The target is a pyridoxamine 5'-phosphate oxidase family protein from Ilumatobacter.

Target sequence: MTAAQVDDFLGEPRDAVLSVVLPSGRTMGTPVWFRWVDGVARFQSPSTSVKTAALRATGRASLCVHDQPLPLARYVTLEGPVREVDFDFDADIGAAAQHYLGDDATPFLANISQALAAGRRWVGFELSPATTSARIQSLGSPLEHDGAMP

Starting minibinder: PTLLELFLINWRSMRAETEEFARTADFTERENVEEFERRIKRLRALSPYILGEIADTTDDEDLYNFYADLFSRVLTPLFERYEEVREDYLRANS

A model of the two together, with the target as the first chain:
């Protein structure tokens, strides 16, 4: 994949698995929403999650962004430093919900707002890629490409 | 209601709407083939938040695995049906 193809791939609302190293030394992979913004991957995590504690402790992660559904088998893996960033509900969870859910974002955001009112908190992170690994395998369909019909 | 319960209500509603769309939509129309894929992808997109909420608020691995398996068992036939309608549409419009 070219750099432009990687940018286009990461710019769509795709499934992603965040991999972190726990304090025990064990690894953990969890699905997350992310947005590709100015060459970094932004994502959010509950402030009290095991994932958040691991990110704060290690300052590194791997994010595997893959194309679902099949038949297109594509992925981009980003690995690098992660830093905690200021969280803004509209700029972070709101943008992610619009990106992933489109017109269905409203009930999701109402649920998040209720959780915030009850004291739940999210924090934001940025992963800055130190390495990028990209693989593309087309499984061959006339309607197949980047998740949209030609 | 807990946040998990609210997410599950939302997911069940989106599932019902997606399955109804799959049964009733006119897939000779390109827009409906595209909308079907969008609906399936949106339904799938809630999985990280539901599974994350179980992982963050419980130590119940069986509950986590139950929902992970349920999501797979619901989404797999939907994506298979989408592939079928996409192939039929393309064949009819080649």
């Amino acid at each position: 994949m070219t750099a432009a193809q990687v940018d286009d791939f990461l710019g769509e609302p795709r499934d992603a698995v965040l991999s972190v190293v726990l304090p025990s030394g064990r690894t953990m992979g969890t699905p997350v929403w992310f947005r590709w913004v100015d060459g970094v991957a932004r994502f959010q995590s509950p402030s009290t999650s095991v994932k958040t504690a691991a990110l704060r402790a290690t300052g590194r992660a791997s994010l595997c962004v893959h194309d679902q559904p099949l038949p297109l088998a594509r992925y981009v893996t980003l690995e690098g430093p992660v830093r905690e960033v200021d969280f803004d509900f509209d700029a972070d969870i709101g943008a992610a919900a619009q990106h992933y859910l489109g017109d269905d974002a409203t009930p999701f955001l109402a649920n998040i707002s209720q959780a915030l009112a009850a004291g739940r908190r999210w924090v934001g992170f940025e992963l800055s890629p130190a390495t990028t690994s990209a693989r593309i395998q087309s499984l061959g369909s006339p309607l197949e490409h980047d998740g949209a019909m030609p | 209601p807990t946040l998990l319960e609210l997410f599950l209500i939302n997911w069940r509603s989106m599932r019902a709407e997606t399955e109804e769309f799959a049964r009733t939509a006119d897939f000779t129309e390109r827009e409906n083939v595209e909308e079907f894929e969008r609906r399936i992808k949106r339904l799938r997109a809630l999985s990280p938040y539901i599974l994350g909420e179980i992982a963050d608020t419980t130590d119940d691995e069986d509950l986590y695995n139950f929902y992970a398996d349920l999501f797979s068992r619901v989404l797999t036939p939907l994506f298979e049906r989408y592939e079928e309608v996409r192939e039929d549409y393309l064949r009819a419009n080649s």

All structures and binding effects described here are predicted by computation, and none has been measured in a laboratory.

## Trial 1: N10Q

N10Q, in the binder's first helix, is predicted to improve binding. The asparagine only grazes target P107, F108 and N111. Glutamine settles against P107 and F108 and hydrogen-bonds to the target backbone at D104 and F108, so its extra methylene probably gives the amide the reach it needs. The N10Q design becomes the incumbent.

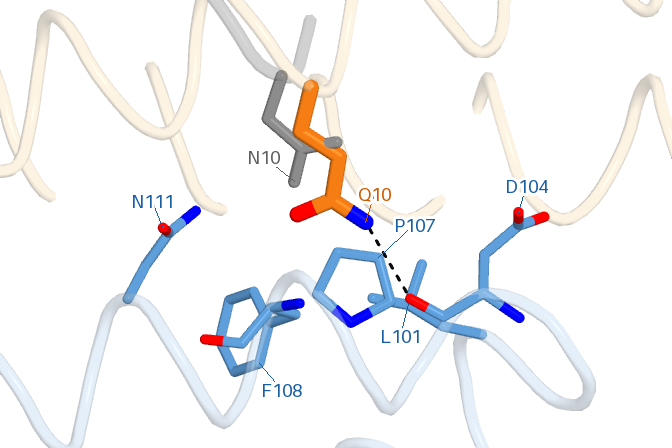
N10Q beside target D104, P107 and F108, with the old side chain in gray, the new one in orange and target residues in blue. Each close-up shows one of several predicted models, with close polar atoms joined by dashes; the discussion ignores those that don't recur across predictions.

## Trial 2: D56H

D56H, in the second helix, leaves predicted binding about the same. The aspartate lies against target P46 and S49 and forms a salt bridge with target K51. Histidine gives up the bridge but extends the packing to target T48, which may offset the loss. The incumbent keeps D56.

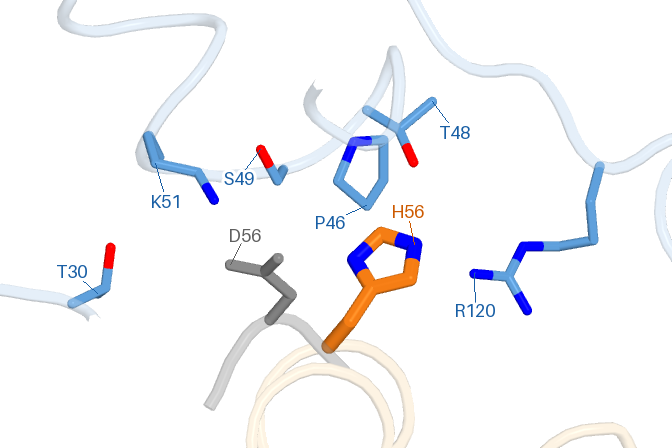
D56H with target P46, T48, S49 and K51.

## Trial 3: R86K

With R86K, in the third helix, predicted binding is essentially unchanged. Arginine hydrogen-bonds to target H145 and the backbone of A148, whereas lysine bonds to the backbone of target G147. Both rest against target M149, and one arrangement seems as good as the other. The incumbent stays.

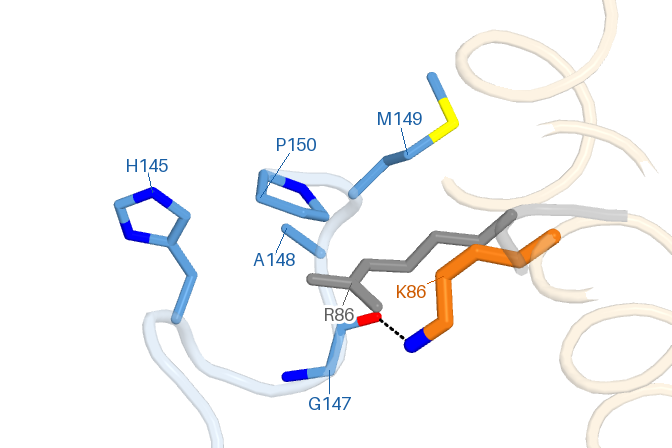
R86K near target H145, G147, A148 and M149.

## Trial 4: F7Y/E34F

F7Y/E34F is predicted to impair binding. In the first helix, F7 sits against target F108, N111 and I112, and tyrosine loses the N111 contact. In the second, F34 keeps the glutamate's contact with target M149 and adds L143, but binder R30, Y82 and R86 lose hydrogen bonds to the target's C-terminal tail.

The hydroxyl may suit a largely nonpolar patch poorly, or the new ring may displace the tail. Neither replacement is tested alone, and both are dropped.

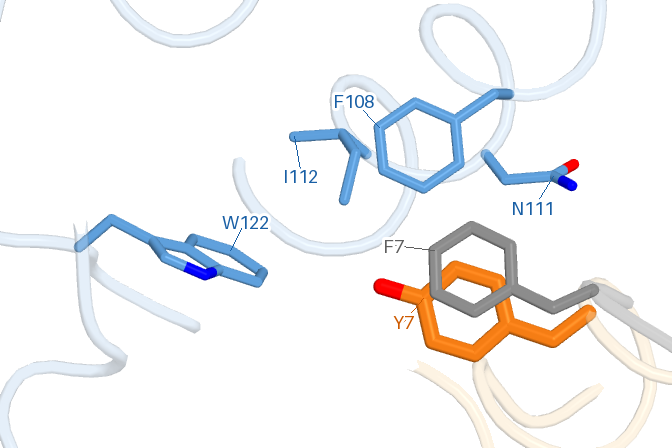
F7Y with target F108, N111, I112 and W122.

## Trial 5: L3W

L3W makes no appreciable difference to predicted binding. Near the start of the first helix, leucine contacts target N111, A115 and W122. Tryptophan keeps A115 and trades the others for target R120. The larger ring apparently redistributes the packing without a net gain, and L3 stays.

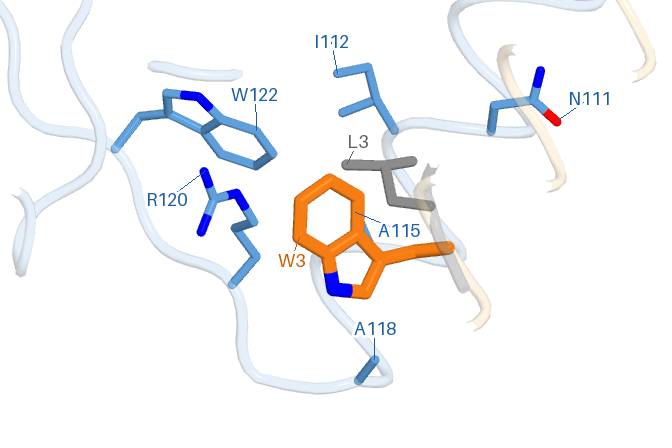
L3W among target N111, A115, R120 and W122.

## Trial 6: Q10H/M14N

Predicted binding is far weaker with Q10H/M14N, both in the first helix. H10 still lies against target P107 and F108, but exchanges glutamine's bonds to the target backbone for a hydrogen bond to D104. N14 also bonds to target D104, where methionine supplied packing. Farther away, binder R30 and V33 lose their hold on the target's tail.

Losing the backbone bonds is a plausible cause, since the original N10 also lacks them, but removing the methionine could matter too. The incumbent retains Q10 and M14.

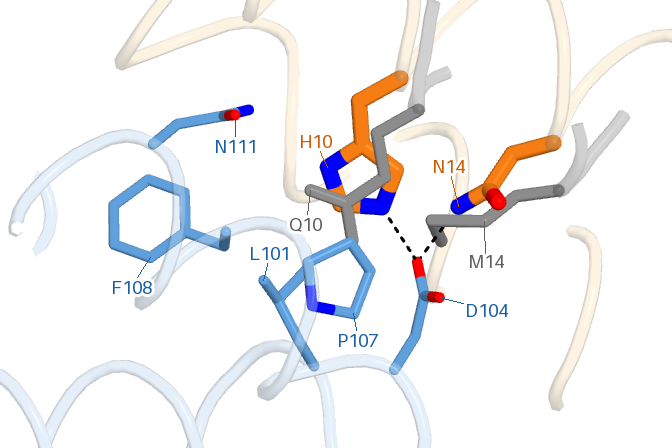
Q10H/M14N with target D104, P107 and F108.

## Trial 7: P48S/E83A

Predicted binding is stronger with P48S/E83A. At binder position 48, proline and serine alike only brush target D15 and P31. In the third helix, E83 skims target L143, H145 and G147, while alanine has no lasting contact. Elsewhere, binder A45 and A55 gain packing against target W33 and T30, respectively, and R30 gains a bond to the target's M149 backbone, though binder Y49 and Y82 lose contacts.

The replaced residues' own contacts explain little. Removing a proline from within the second helix may let it seat better, and alanine favors helices, but the credit cannot be divided. Both replacements join N10Q in the incumbent.

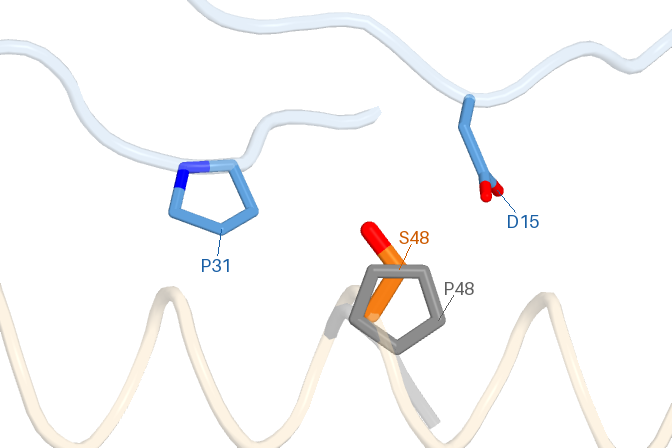
P48S near target D15 and P31.

## Trial 8: K41T

K41T has little effect on predicted binding. This second-helix lysine makes only glancing contact with target G147, and threonine has no steady partner, so there seems to be little to lose here. The replacement is not kept.

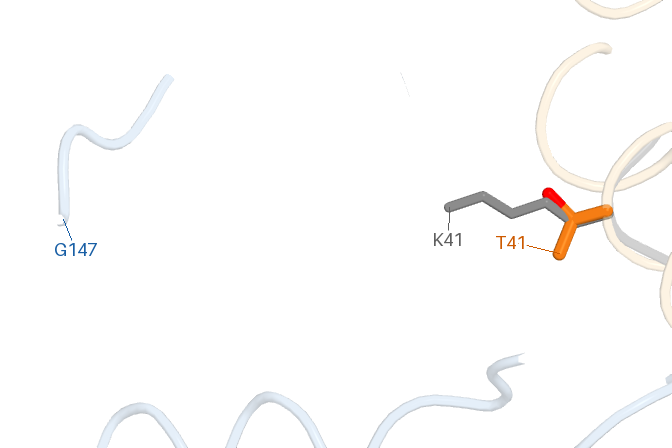
K41T with target G147.

## Trial 9: E37R

The charge reversal E37R, in the second helix, leaves predicted binding level with the incumbent's. Glutamate rests against target G147, while arginine reaches target P150 and hydrogen-bonds to its backbone. Meanwhile, binder R30 loses its bonds to the target backbone at M149 and P150, suggesting that one arginine merely takes over from another. E37 stays.

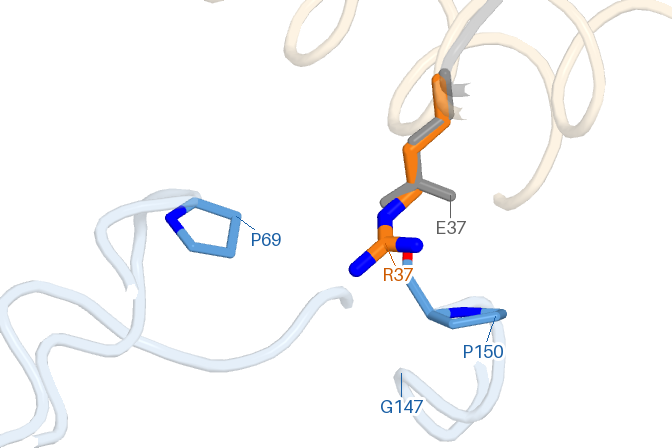
E37R near target P69, G147 and P150.

## Trial 10: L3M

L3M is predicted neither to improve nor to impair binding. Methionine preserves leucine's contacts with target A115 and W122 and swaps N111 for R120. Together with L3W, this suggests a site that accepts various large hydrophobic side chains. The incumbent is unchanged.

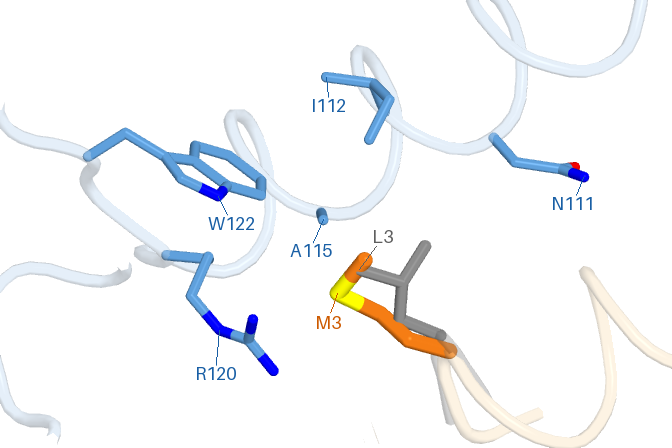
L3M with target N111, A115, R120 and W122.

## Trial 11: R86Q

Predicted binding holds roughly steady with R86Q. Glutamine loses the arginine's hydrogen bond to target H145 and its contact with M149, and binder R30 also lets go of the tail. Binder L6 gains contacts with target N111 and Q114. Either these compensate or the lost tail contacts contribute little. R86 is retained.

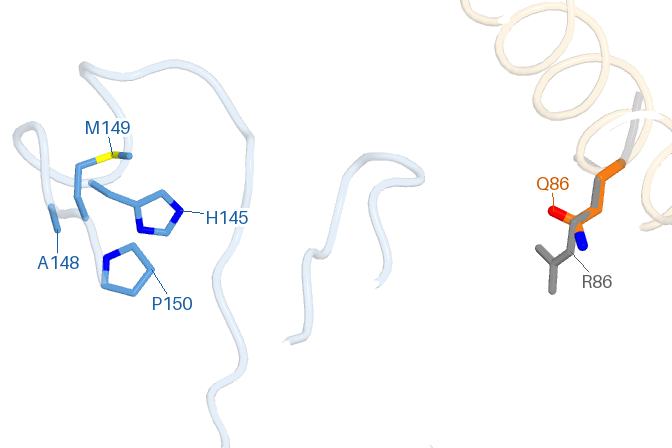
R86Q beside target H145, A148, M149 and P150.

## Trial 12: L51F/Y64F

L51F/Y64F is predicted to impair binding. In the incumbent, Y64 on the third helix lies against target P31, which L51 on the second hardly reaches. Afterward, F51 takes over that contact, F64 has no stable partner, and binder A55 loses target T30.

The bulkier F51 may crowd this patch, or the tyrosine hydroxyl may help position its ring. The trial cannot separate these possibilities, and the pair is discarded.

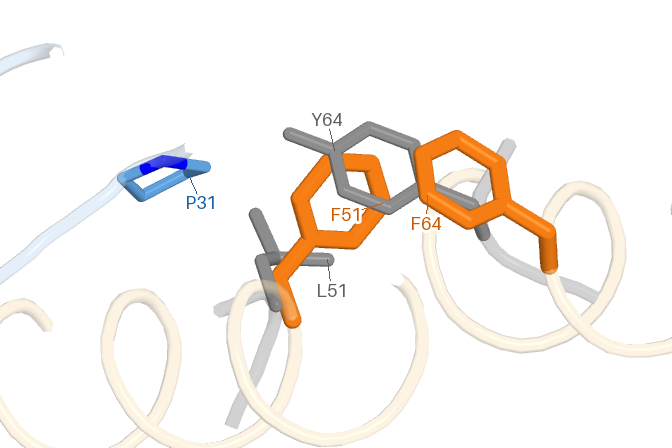
L51F/Y64F around target P31.

## Trial 13: R30H/E53D

R30H/E53D, both in the second helix, gives about the same predicted binding. Histidine loses all of the arginine's contacts with target M149 and P150, and binder V33, E34 and Y89 also part from M149. D53, though shorter than glutamate, preserves the salt bridge to target R120. Contact with the end of the tail again looks dispensable. Neither replacement is carried forward.

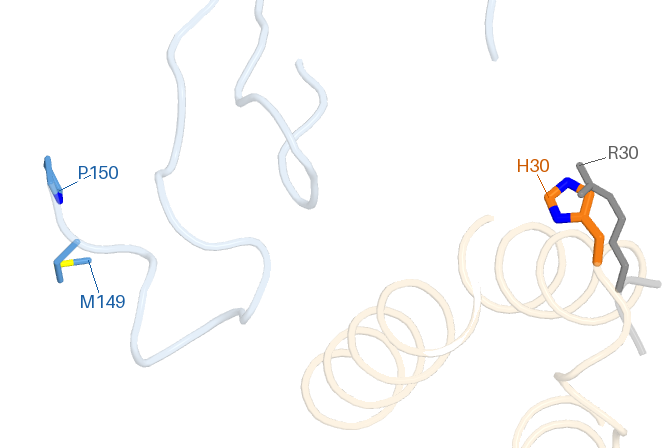
R30H with target M149 and P150.

## Trial 14: R86K

R86K, now on the incumbent carrying P48S/E83A, again leaves predicted binding much as it was. Lysine stays against target M149 but lacks the arginine's hydrogen bond to H145. As with the other replacements here, that bond appears unnecessary. The incumbent stands.

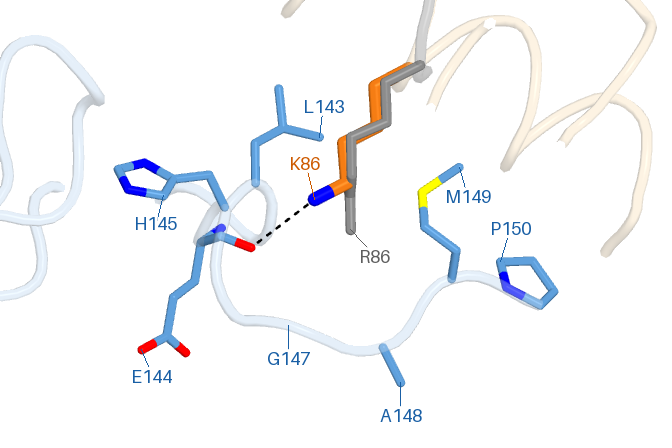
R86K near target H145, M149 and P150.

## Trial 15: F7M/L51M

With F7M/L51M, predicted binding shows no clear change. M7 covers target F108, N111 and I112 as phenylalanine does, and binder M51, like leucine, stays at the fringe of target P31. Flexible, nonpolar methionine seems an adequate substitute at both sites, but the pair is not adopted.

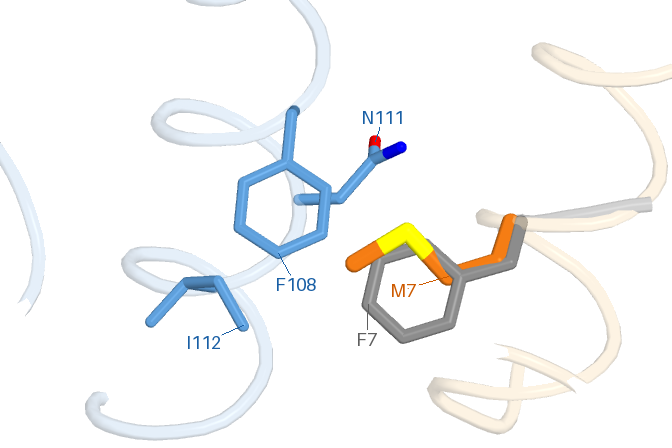
F7M with target F108, N111 and I112.

## The resulting design

The best design is the incumbent from trial 7, carrying N10Q/P48S/E83A. Its predicted binding is far stronger than the starting design's, and its interface is modelled with confidence.

Final sequence: PTLLELFLIQWRSMRAETEEFARTADFTERENVEEFERRIKRLRALSSYILGEIADTTDDEDLYNFYADLFSRVLTPLFERYAEVREDYLRANS

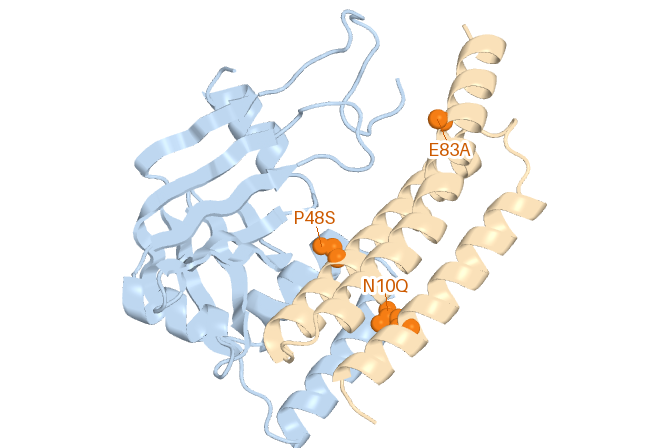
The final complex, with the target in pale blue, the binder in pale orange and the N10Q/P48S/E83A side chains as orange spheres.

## What this target wants

The predictions favor a first helix fitted against the target surface around F108, N111 and I112. The clearest preference is glutamine at binder position 10, where it reaches the target backbone. Around it, position 7 accepts phenylalanine or methionine, and position 3 accepts leucine, methionine or tryptophan.

On the second helix, the favored model places small A45 and aromatic Y49 against target W33. It also pairs binder R44, E53 and D56 with target D15, R120 and K51, respectively. Binder positions 44, 45 and 49 are never varied, while D53 and H56 are tolerated. Serine at 48 and alanine at 83 are favored as a pair, despite little direct contact.

Reworking contacts with the target's tail through binder positions 30, 37, 41 or 86 brings no predicted gain. The combinations to avoid are F7Y/E34F, L51F/Y64F and especially Q10H/M14N, although no single replacement within them can be assigned the blame.